Mutating a minibinder against a Caldifermentibacillus hisashii endonuclease

The starting design is an 85-residue minibinder, rich in strands and charged side chains, with no reliably predicted position on its target. That target is the group I intron-associated PD-(D/E)XK endonuclease of Caldifermentibacillus hisashii, or possibly one domain of it.

Target sequence: MANEAITKGRHAELIAITALLANGWTVMEPTAPDVYDLGITRPGSTEFRRVQVKMARLRHKDGTDWVVVNGTRNNGEYYGTDEIDYFIGVHDGVAYMFKNRGLSEYWCKPSELDERWTRLDASITNLSEAI

Starting binder sequence: MKYKIESVKVSVTDKDGNEKRARASDSRVNNDKDRVEFDIEIDQDKDGDYDERNRVRAKADKEIIEVELDIDAYKMSAEVTLEKI

The predicted pose of the binder on its target:
């Protein structure tokens, strides 16, 4: 059986890849491990964007729940905006994309996810309906 | 030499020059590593919720420590007052 942490991390990356594809992005993965998990471009653009995928965590603070995406490496160092352009936080199987701003953590109430971060609908359900 | 934190004062300004409401939290000293650590929590859009956060680490080698950070989103400063114990 695969290591649970590795499997969960890869699962989040596959969710992000699927969501990005459904939203018209071209998605690339580094052949060897790199500072970013994914590279993305849009049709008609030569701009390459670097993406880090994170499993979001639920935390309780100040009487309410928060979805939290950690913007740091395992050693606690920030991802620089010259290294990573976007984060994708995966929460409850859904990918939410937002710009790297050089911060340690990004906090969002669950009820505000669609307003504050960009939800990447996979459209897999819509494709299934067509079949 | 052992320290404890007496106070942490923080100031956060966005790149347009607007002051942001901010506070320090989770402040601690690791005396084995001569290090003070704290979060700067930021209310990005003035809704009363602290929805952004930066962890700061600095050397705890004197009683008043000043930290300045200039990151893409913000200029931040902190003044840490340590008390020798």
């Amino acid at each position: 059986m695969a290591n649970e942490a590795i499997t969960k991390g890869r699962h989040a990356e596959l969710i992000a890849i699927t969501a990005l594809l459904a939203n018209g992005w071209t998605v690339m993965e580094p052949t060897a491990p790199d500072v970013y998990d994914l590279g993305i471009t849009r049709p008609g653009s030569t701009e390459f964007r670097r993406v880090q995928v994170k499993m979001a965590r639920l935390r309780h603070k100040d009487g309410t729940d928060w979805v939290v995406v950690n913007g740091t490496r395992n050693n606690g160092e920030y991802y620089g905006t010259d290294e990573i352009d976007y984060f994708i936080g995966v929460h409850d199987g859904v990918a939410y994309m937002f710009k790297n701003r050089g911060l340690s953590e990004y906090w969002c109430k669950p009820s505000e996810l669609d307003e504050r971060w960009t939800r990447l609908d996979a459209s897999i359900t819509n494709l299934s309906e067509a079949i | 030499m052992k320290y404890k934190i007496e106070s942490v004062k923080v100031s956060v300004t966005d790149k347009d020059g607007n002051e942001k409401r901010a506070r320090a939290s989770d402040s601690r000293v690791n005396n084995d590593k001569d290090r003070v650590e704290f979060d700067i929590e930021i209310d990005q859009d003035k809704d009363g919720d602290y929805d952004e956060r930066n962890r700061v680490r600095a050397k705890a080698d004197k009683e008043i420590i000043e930290v300045e950070l200039d990151i893409d989103a913000y200029k931040m400063s902190a003044e840490v007052t340590l008390e020798k114990i």

All structures and binding outcomes here are computed predictions, and none comes from an assay. Each mutant is made from the best design so far, called the incumbent, and compared with it. Mutations are always in the binder, and target residues are identified as such.

1. With histidines in place of Arg23 on strand 2 and Glu52 on strand 5, the predicted complex seems more loosely bound. Each mutation trades a charged side chain for a mostly neutral ring. Neither design has a dependable pose, so contacts cannot explain the loss, and the starting design remains the incumbent.

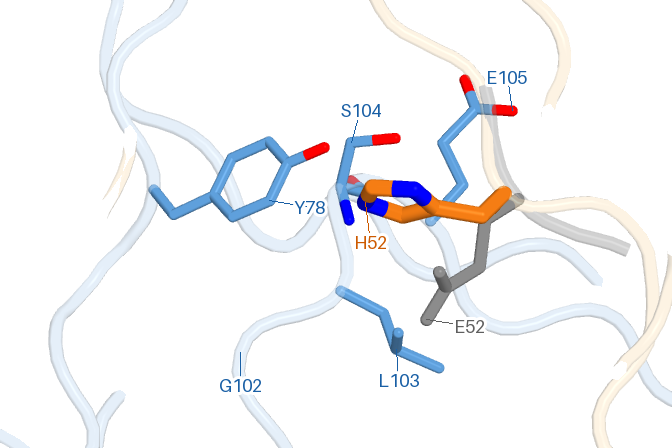
Histidine (orange) in place of Glu52 (gray), with the old binder laid onto the new pose and target Tyr78, Gly102, Leu103, Ser104 and Glu105 in blue. These views use one predicted model apiece and draw its polar contacts as dashes; the discussion ignores those that don't recur across predictions.

2. According to the prediction, threonine in place of Arg53 on strand 5 makes the binder worse at holding the target. Threonine generally suits a strand, but it lacks arginine's reach and charge. With the pose still uncertain, no particular contact can be blamed. The mutation is dropped.

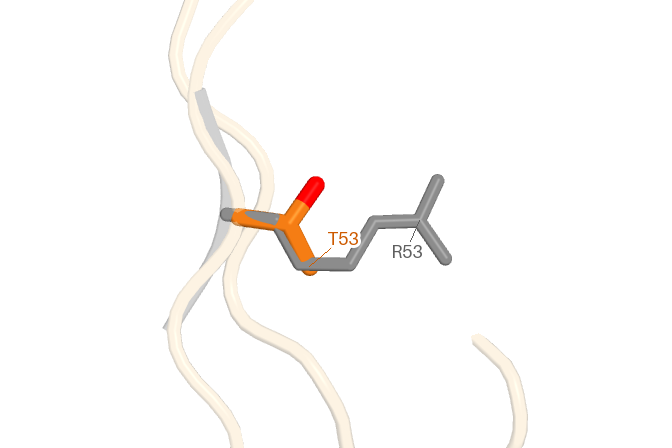
Threonine in place of Arg53, with the old binder laid onto the new pose and no target residue near enough to draw.

3. Threonine in place of Ile71, in a binder loop, is predicted to favor binding. The binder now takes a defined position, in which Thr71 only grazes target Tyr78. So light a touch hardly explains the gain, and the smaller, more polar residue may instead act through the shape of its loop. This mutant becomes the incumbent.

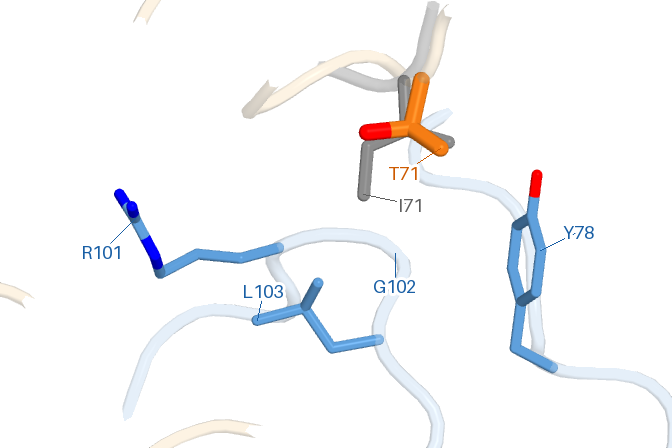
Threonine in place of Ile71, near target Tyr78, Arg101, Gly102 and Leu103.

4. The mutant with valine in place of Asn54 on strand 5 is computed to bind more strongly than the incumbent. Asn54 hydrogen-bonds to target Ser104, including its backbone, whereas valine rests against target Leu103. Nonpolar contact and valine's preference for strands may outweigh both those bonds and a lost salt bridge between binder Arg53 and target Glu105. Val54 is carried forward.

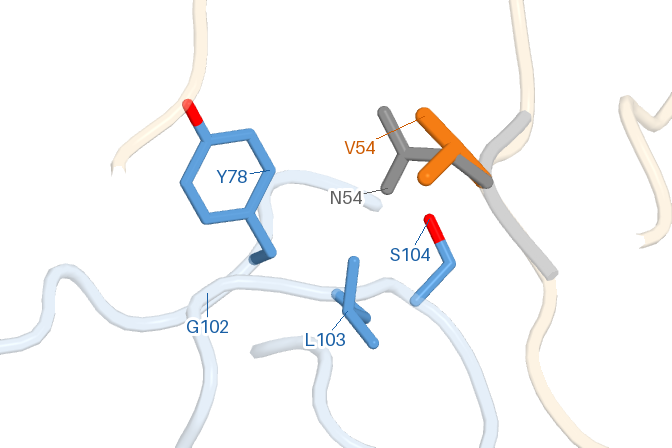
Valine in place of Asn54, near target Tyr78, Gly102, Leu103 and Ser104.

5. With asparagine in place of Asp51 on strand 5, the modelled complex seems far more tightly bound. Position 51 keeps its backbone hydrogen bond with target Trp107 but gives up a salt bridge to target Arg116. Meanwhile, binder Arg53 regains its bridge to target Glu105, and binder Asp47 no longer lies near the like charge of target Glu112. Removing a charge from this acidic stretch plausibly improves the wider electrostatic fit. Asn51 is kept.

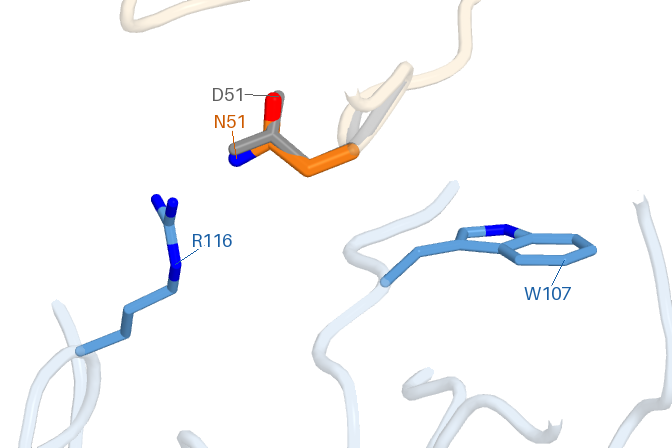
Asparagine in place of Asp51, with target Trp107 and Arg116.

6. Tryptophan in place of Glu41 on strand 4 leaves the binder with a weaker predicted hold. The glutamate forms a salt bridge with target Lys61, although it also sits near the negative target Asp62. Tryptophan lies against target Lys61 and Trp107, while binder Arg53 loses its own contact with that tryptophan. The new packing apparently fails to repay these losses, and Glu41 stays.

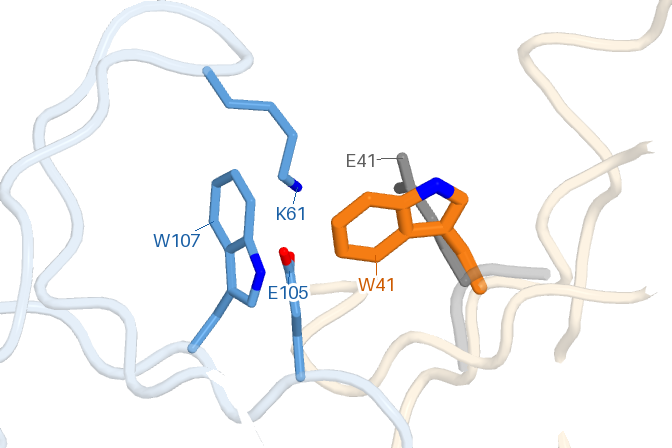
Tryptophan in place of Glu41, with target Lys61, Glu105 and Trp107.

7. Lysine in place of Tyr74, in a binder loop, strongly disfavors binding in the prediction. The tyrosine hydrogen-bonds to target Arg101 and leans on target Leu103, while the mutant can no longer be placed reliably. Lysine removes both ring and hydroxyl and would bring a positive charge near the arginine, any of which could contribute. The incumbent stands.

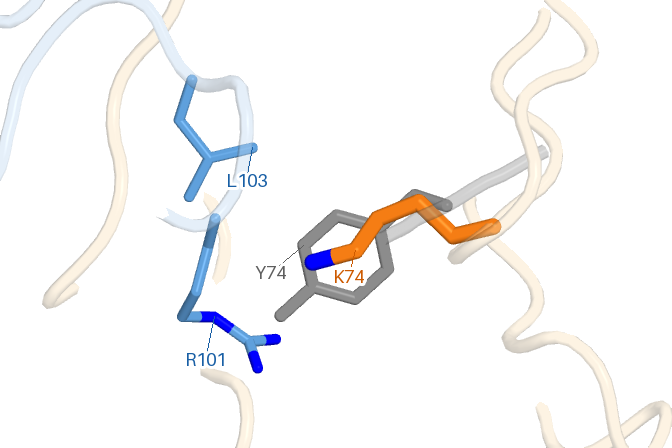
Lysine in place of Tyr74, with the mutant laid onto the earlier design's pose beside target Arg101 and Leu103.

8. The mutant carrying glutamine in place of Glu41 is expected to bind less strongly than the incumbent. Glutamine has much the same size but no charge, and the salt bridge to target Lys61 gives way to no lasting contact. Together with the tryptophan result, this suggests that the negative charge is useful in this incumbent, which keeps Glu41.

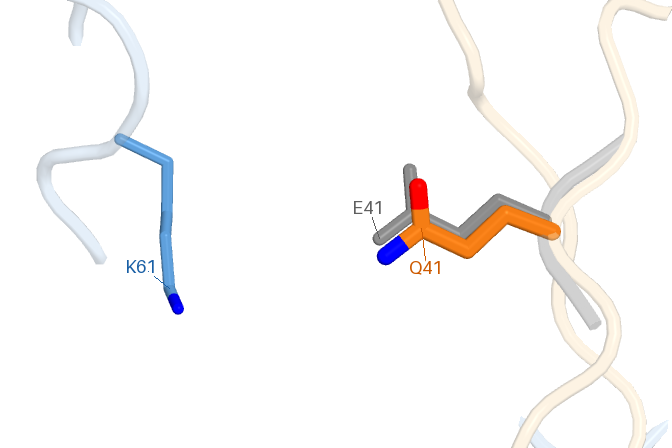
Glutamine in place of Glu41, with target Lys61.

9. With glutamines in place of Arg23 on strand 2 and Arg55 on strand 5, the computed complex seems looser. Position 23 escapes the like charge of target Lys61 but loses its salt bridge to target Asp62. Position 55 keeps its backbone hydrogen bond to target Ser104 and now packs there, yet both it and binder Arg53 lose bridges to target Glu105. The missing charge pairs are a likely cause, though neither mutation is tested alone. Both are discarded.

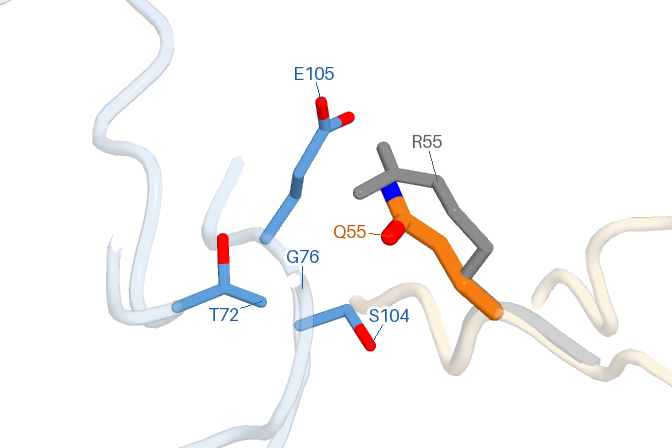
Glutamine in place of Arg55, with target Thr72, Gly76, Ser104 and Glu105.

10. According to the prediction, proline in place of loop residue Gln44, together with leucine in place of Asn51 on strand 5, makes the binder better at holding the target. Gln44 only brushes target Arg101, and proline makes no persistent contact. Leucine retains the backbone bond with target Trp107 and adds nonpolar packing against target Trp66. Target Lys61 also changes partners, leaving binder Glu41 for a hydrogen bond with binder Ser25 and a salt bridge with binder Asp26. Leucine's packing or a stiffer loop could be responsible, but the credit cannot be divided. Both mutations join the incumbent.

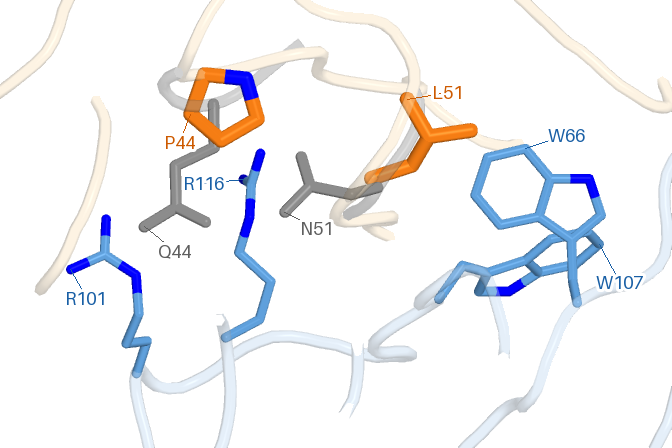
Leucine in place of Asn51 and proline in place of Gln44, with target Trp66, Arg101, Trp107 and Arg116.

11. Alanine in place of Glu52 on strand 5, combined with glutamine in place of loop residue Asp72, is predicted to disfavor binding heavily. In the incumbent, Glu52 forms a salt bridge with target Arg101 and lies against both it and target Leu103, while Asp72 touches and hydrogen-bonds to target Thr81. The mutant has no trustworthy pose. Either set of contacts may be an anchor, and neither mutation is kept.

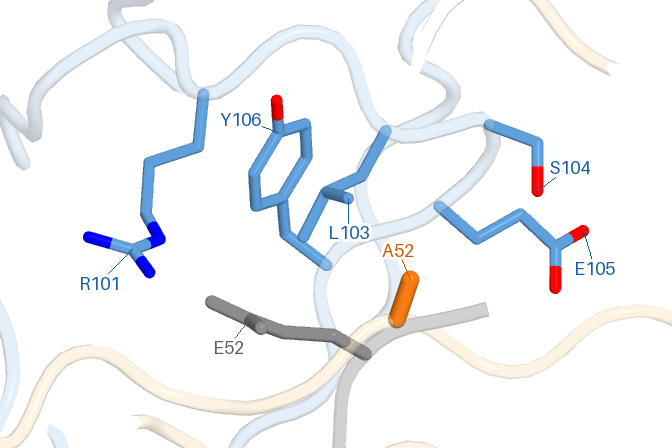
Alanine in place of Glu52, with target Arg101, Leu103, Ser104, Glu105 and Tyr106.

12. The mutant with phenylalanine in place of Tyr74 is computed to bind far less strongly than the incumbent. The ring still meets target Leu103, but without the hydroxyl the hydrogen bond to target Arg101 disappears. Farther away, binder Asp49 loses its backbone bond with target Lys109. Since lysine also fares badly here, the position appears to need tyrosine's precisely placed hydroxyl, and a ring alone is not enough. Tyr74 stays.

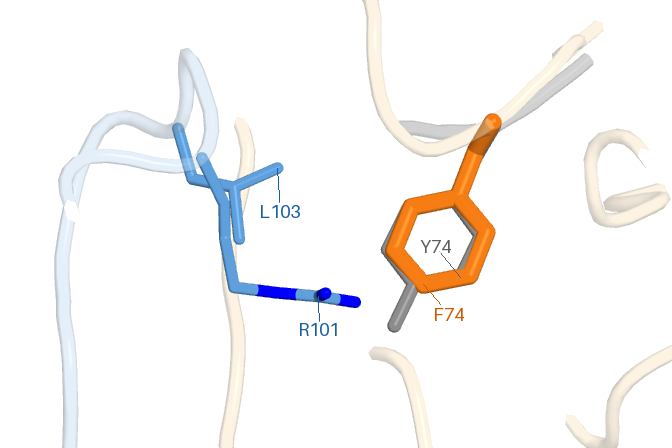
Phenylalanine in place of Tyr74, with target Arg101 and Leu103.

13. With tyrosine in place of Leu51, the predicted complex seems much more loosely bound. Tyrosine preserves the contacts with target Trp66 and Trp107, and adds packing against target Arg116 and a hydrogen bond to target Glu112. These local gains do not explain the result. The larger ring may shift the binder, since target Lys61 switches from binder Asp26 back to Glu41. The incumbent retains Leu51.

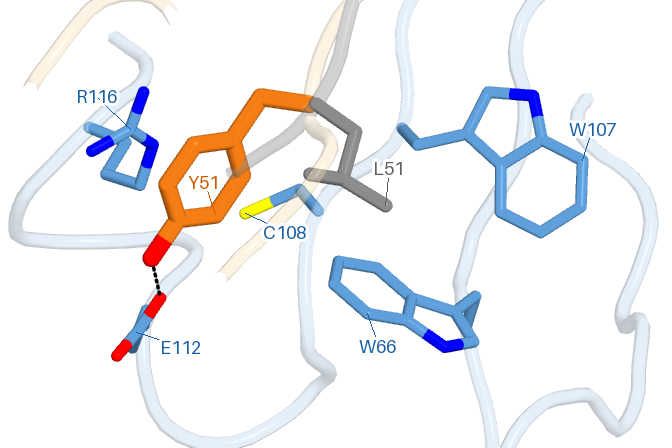
Tyrosine in place of Leu51, with target Trp66, Trp107, Cys108, Glu112 and Arg116.

14. Leucine in place of Ser25 on strand 2 weakens the binder's modelled hold on the target. Serine hydrogen-bonds to target Lys61, whereas leucine merely skims it, and neighboring binder Asp26 loses its salt bridge to the same lysine. A nonpolar side chain is probably a poor partner for that charged amino group. The mutation is set aside.

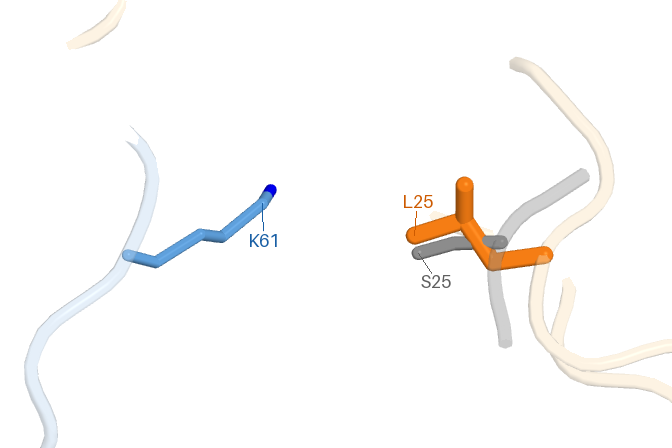
Leucine in place of Ser25, with target Lys61.

15. Asparagine in place of Arg53, within the binding stretch of strand 5, greatly disfavors predicted binding. Backbone bonds with target Ser104 and Glu105 survive, and asparagine adds a hydrogen bond to that glutamate while avoiding the like charge of target Lys61. However, arginine's packing against target Trp107 is gone, as is the bridge from binder Asp26 to target Lys61. Side-chain length may matter here, which would also fit the earlier threonine result. Arg53 remains.

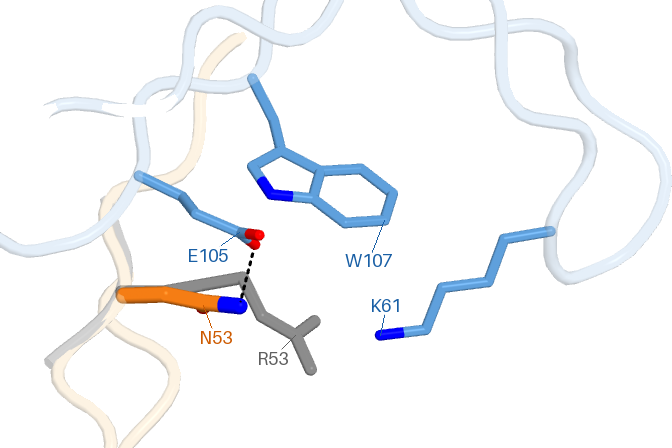
Asparagine in place of Arg53, with target Lys61, Glu105 and Trp107.

16. The mutant with aspartate in place of Glu52 is predicted to bind less strongly than the incumbent. The shorter acid still pairs with target Arg101 and touches target Leu103, but no longer lies along the arginine. Binder Ser25 and Asp26 also let go of target Lys61, which returns to binder Glu41. Because charge is conserved, glutamate's extra reach seems to be what counts. The incumbent is unchanged.

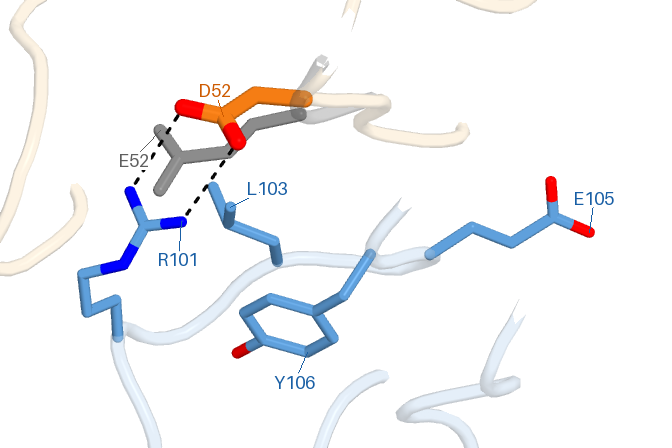
Aspartate in place of Glu52, with target Arg101, Leu103, Glu105 and Tyr106.

The best design overall is mutant 10, which carries Pro44, Leu51, Val54 and Thr71. It is predicted to bind far better than the starting design, and its interface is modelled with confidence.

Final binder sequence: MKYKIESVKVSVTDKDGNEKRARASDSRVNNDKDRVEFDIEIDPDKDGDYLERVRVRAKADKEIIEVELDTDAYKMSAEVTLEKI

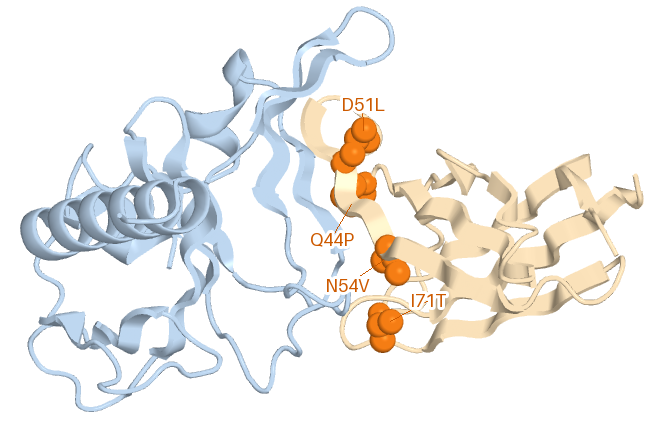
The whole final complex, with the target pale blue, the binder pale orange and the side chains that differ from the start as orange spheres.

Against this target, the predictions favor a binder whose strand 5 pairs backbone to backbone with target Ser104, Glu105, Trp107 and Lys109. Along that binder strand, they favor a neutral, medium-sized residue at 51, where leucine meets target Trp66, and a full-length glutamate at 52 for target Arg101. They also favor arginine at 53 against target Trp107 and valine at 54 against target Leu103. In the binder's loop, Tyr74 supplies both a ring for target Leu103 and a hydroxyl for target Arg101, and threonine is preferred to isoleucine at 71.

Around this core, the favored design offers polar partners: Ser25 and Asp26 for target Lys61, Asp45 and Asp47 for target Arg116, and Asp72 for target Thr81, though only Ser25 among these is mutated alone. The predictions argue against aspartate or bulky tyrosine at binder position 51, shorter side chains at 52 and 53, leucine at 25, and loss of the Tyr74 hydroxyl.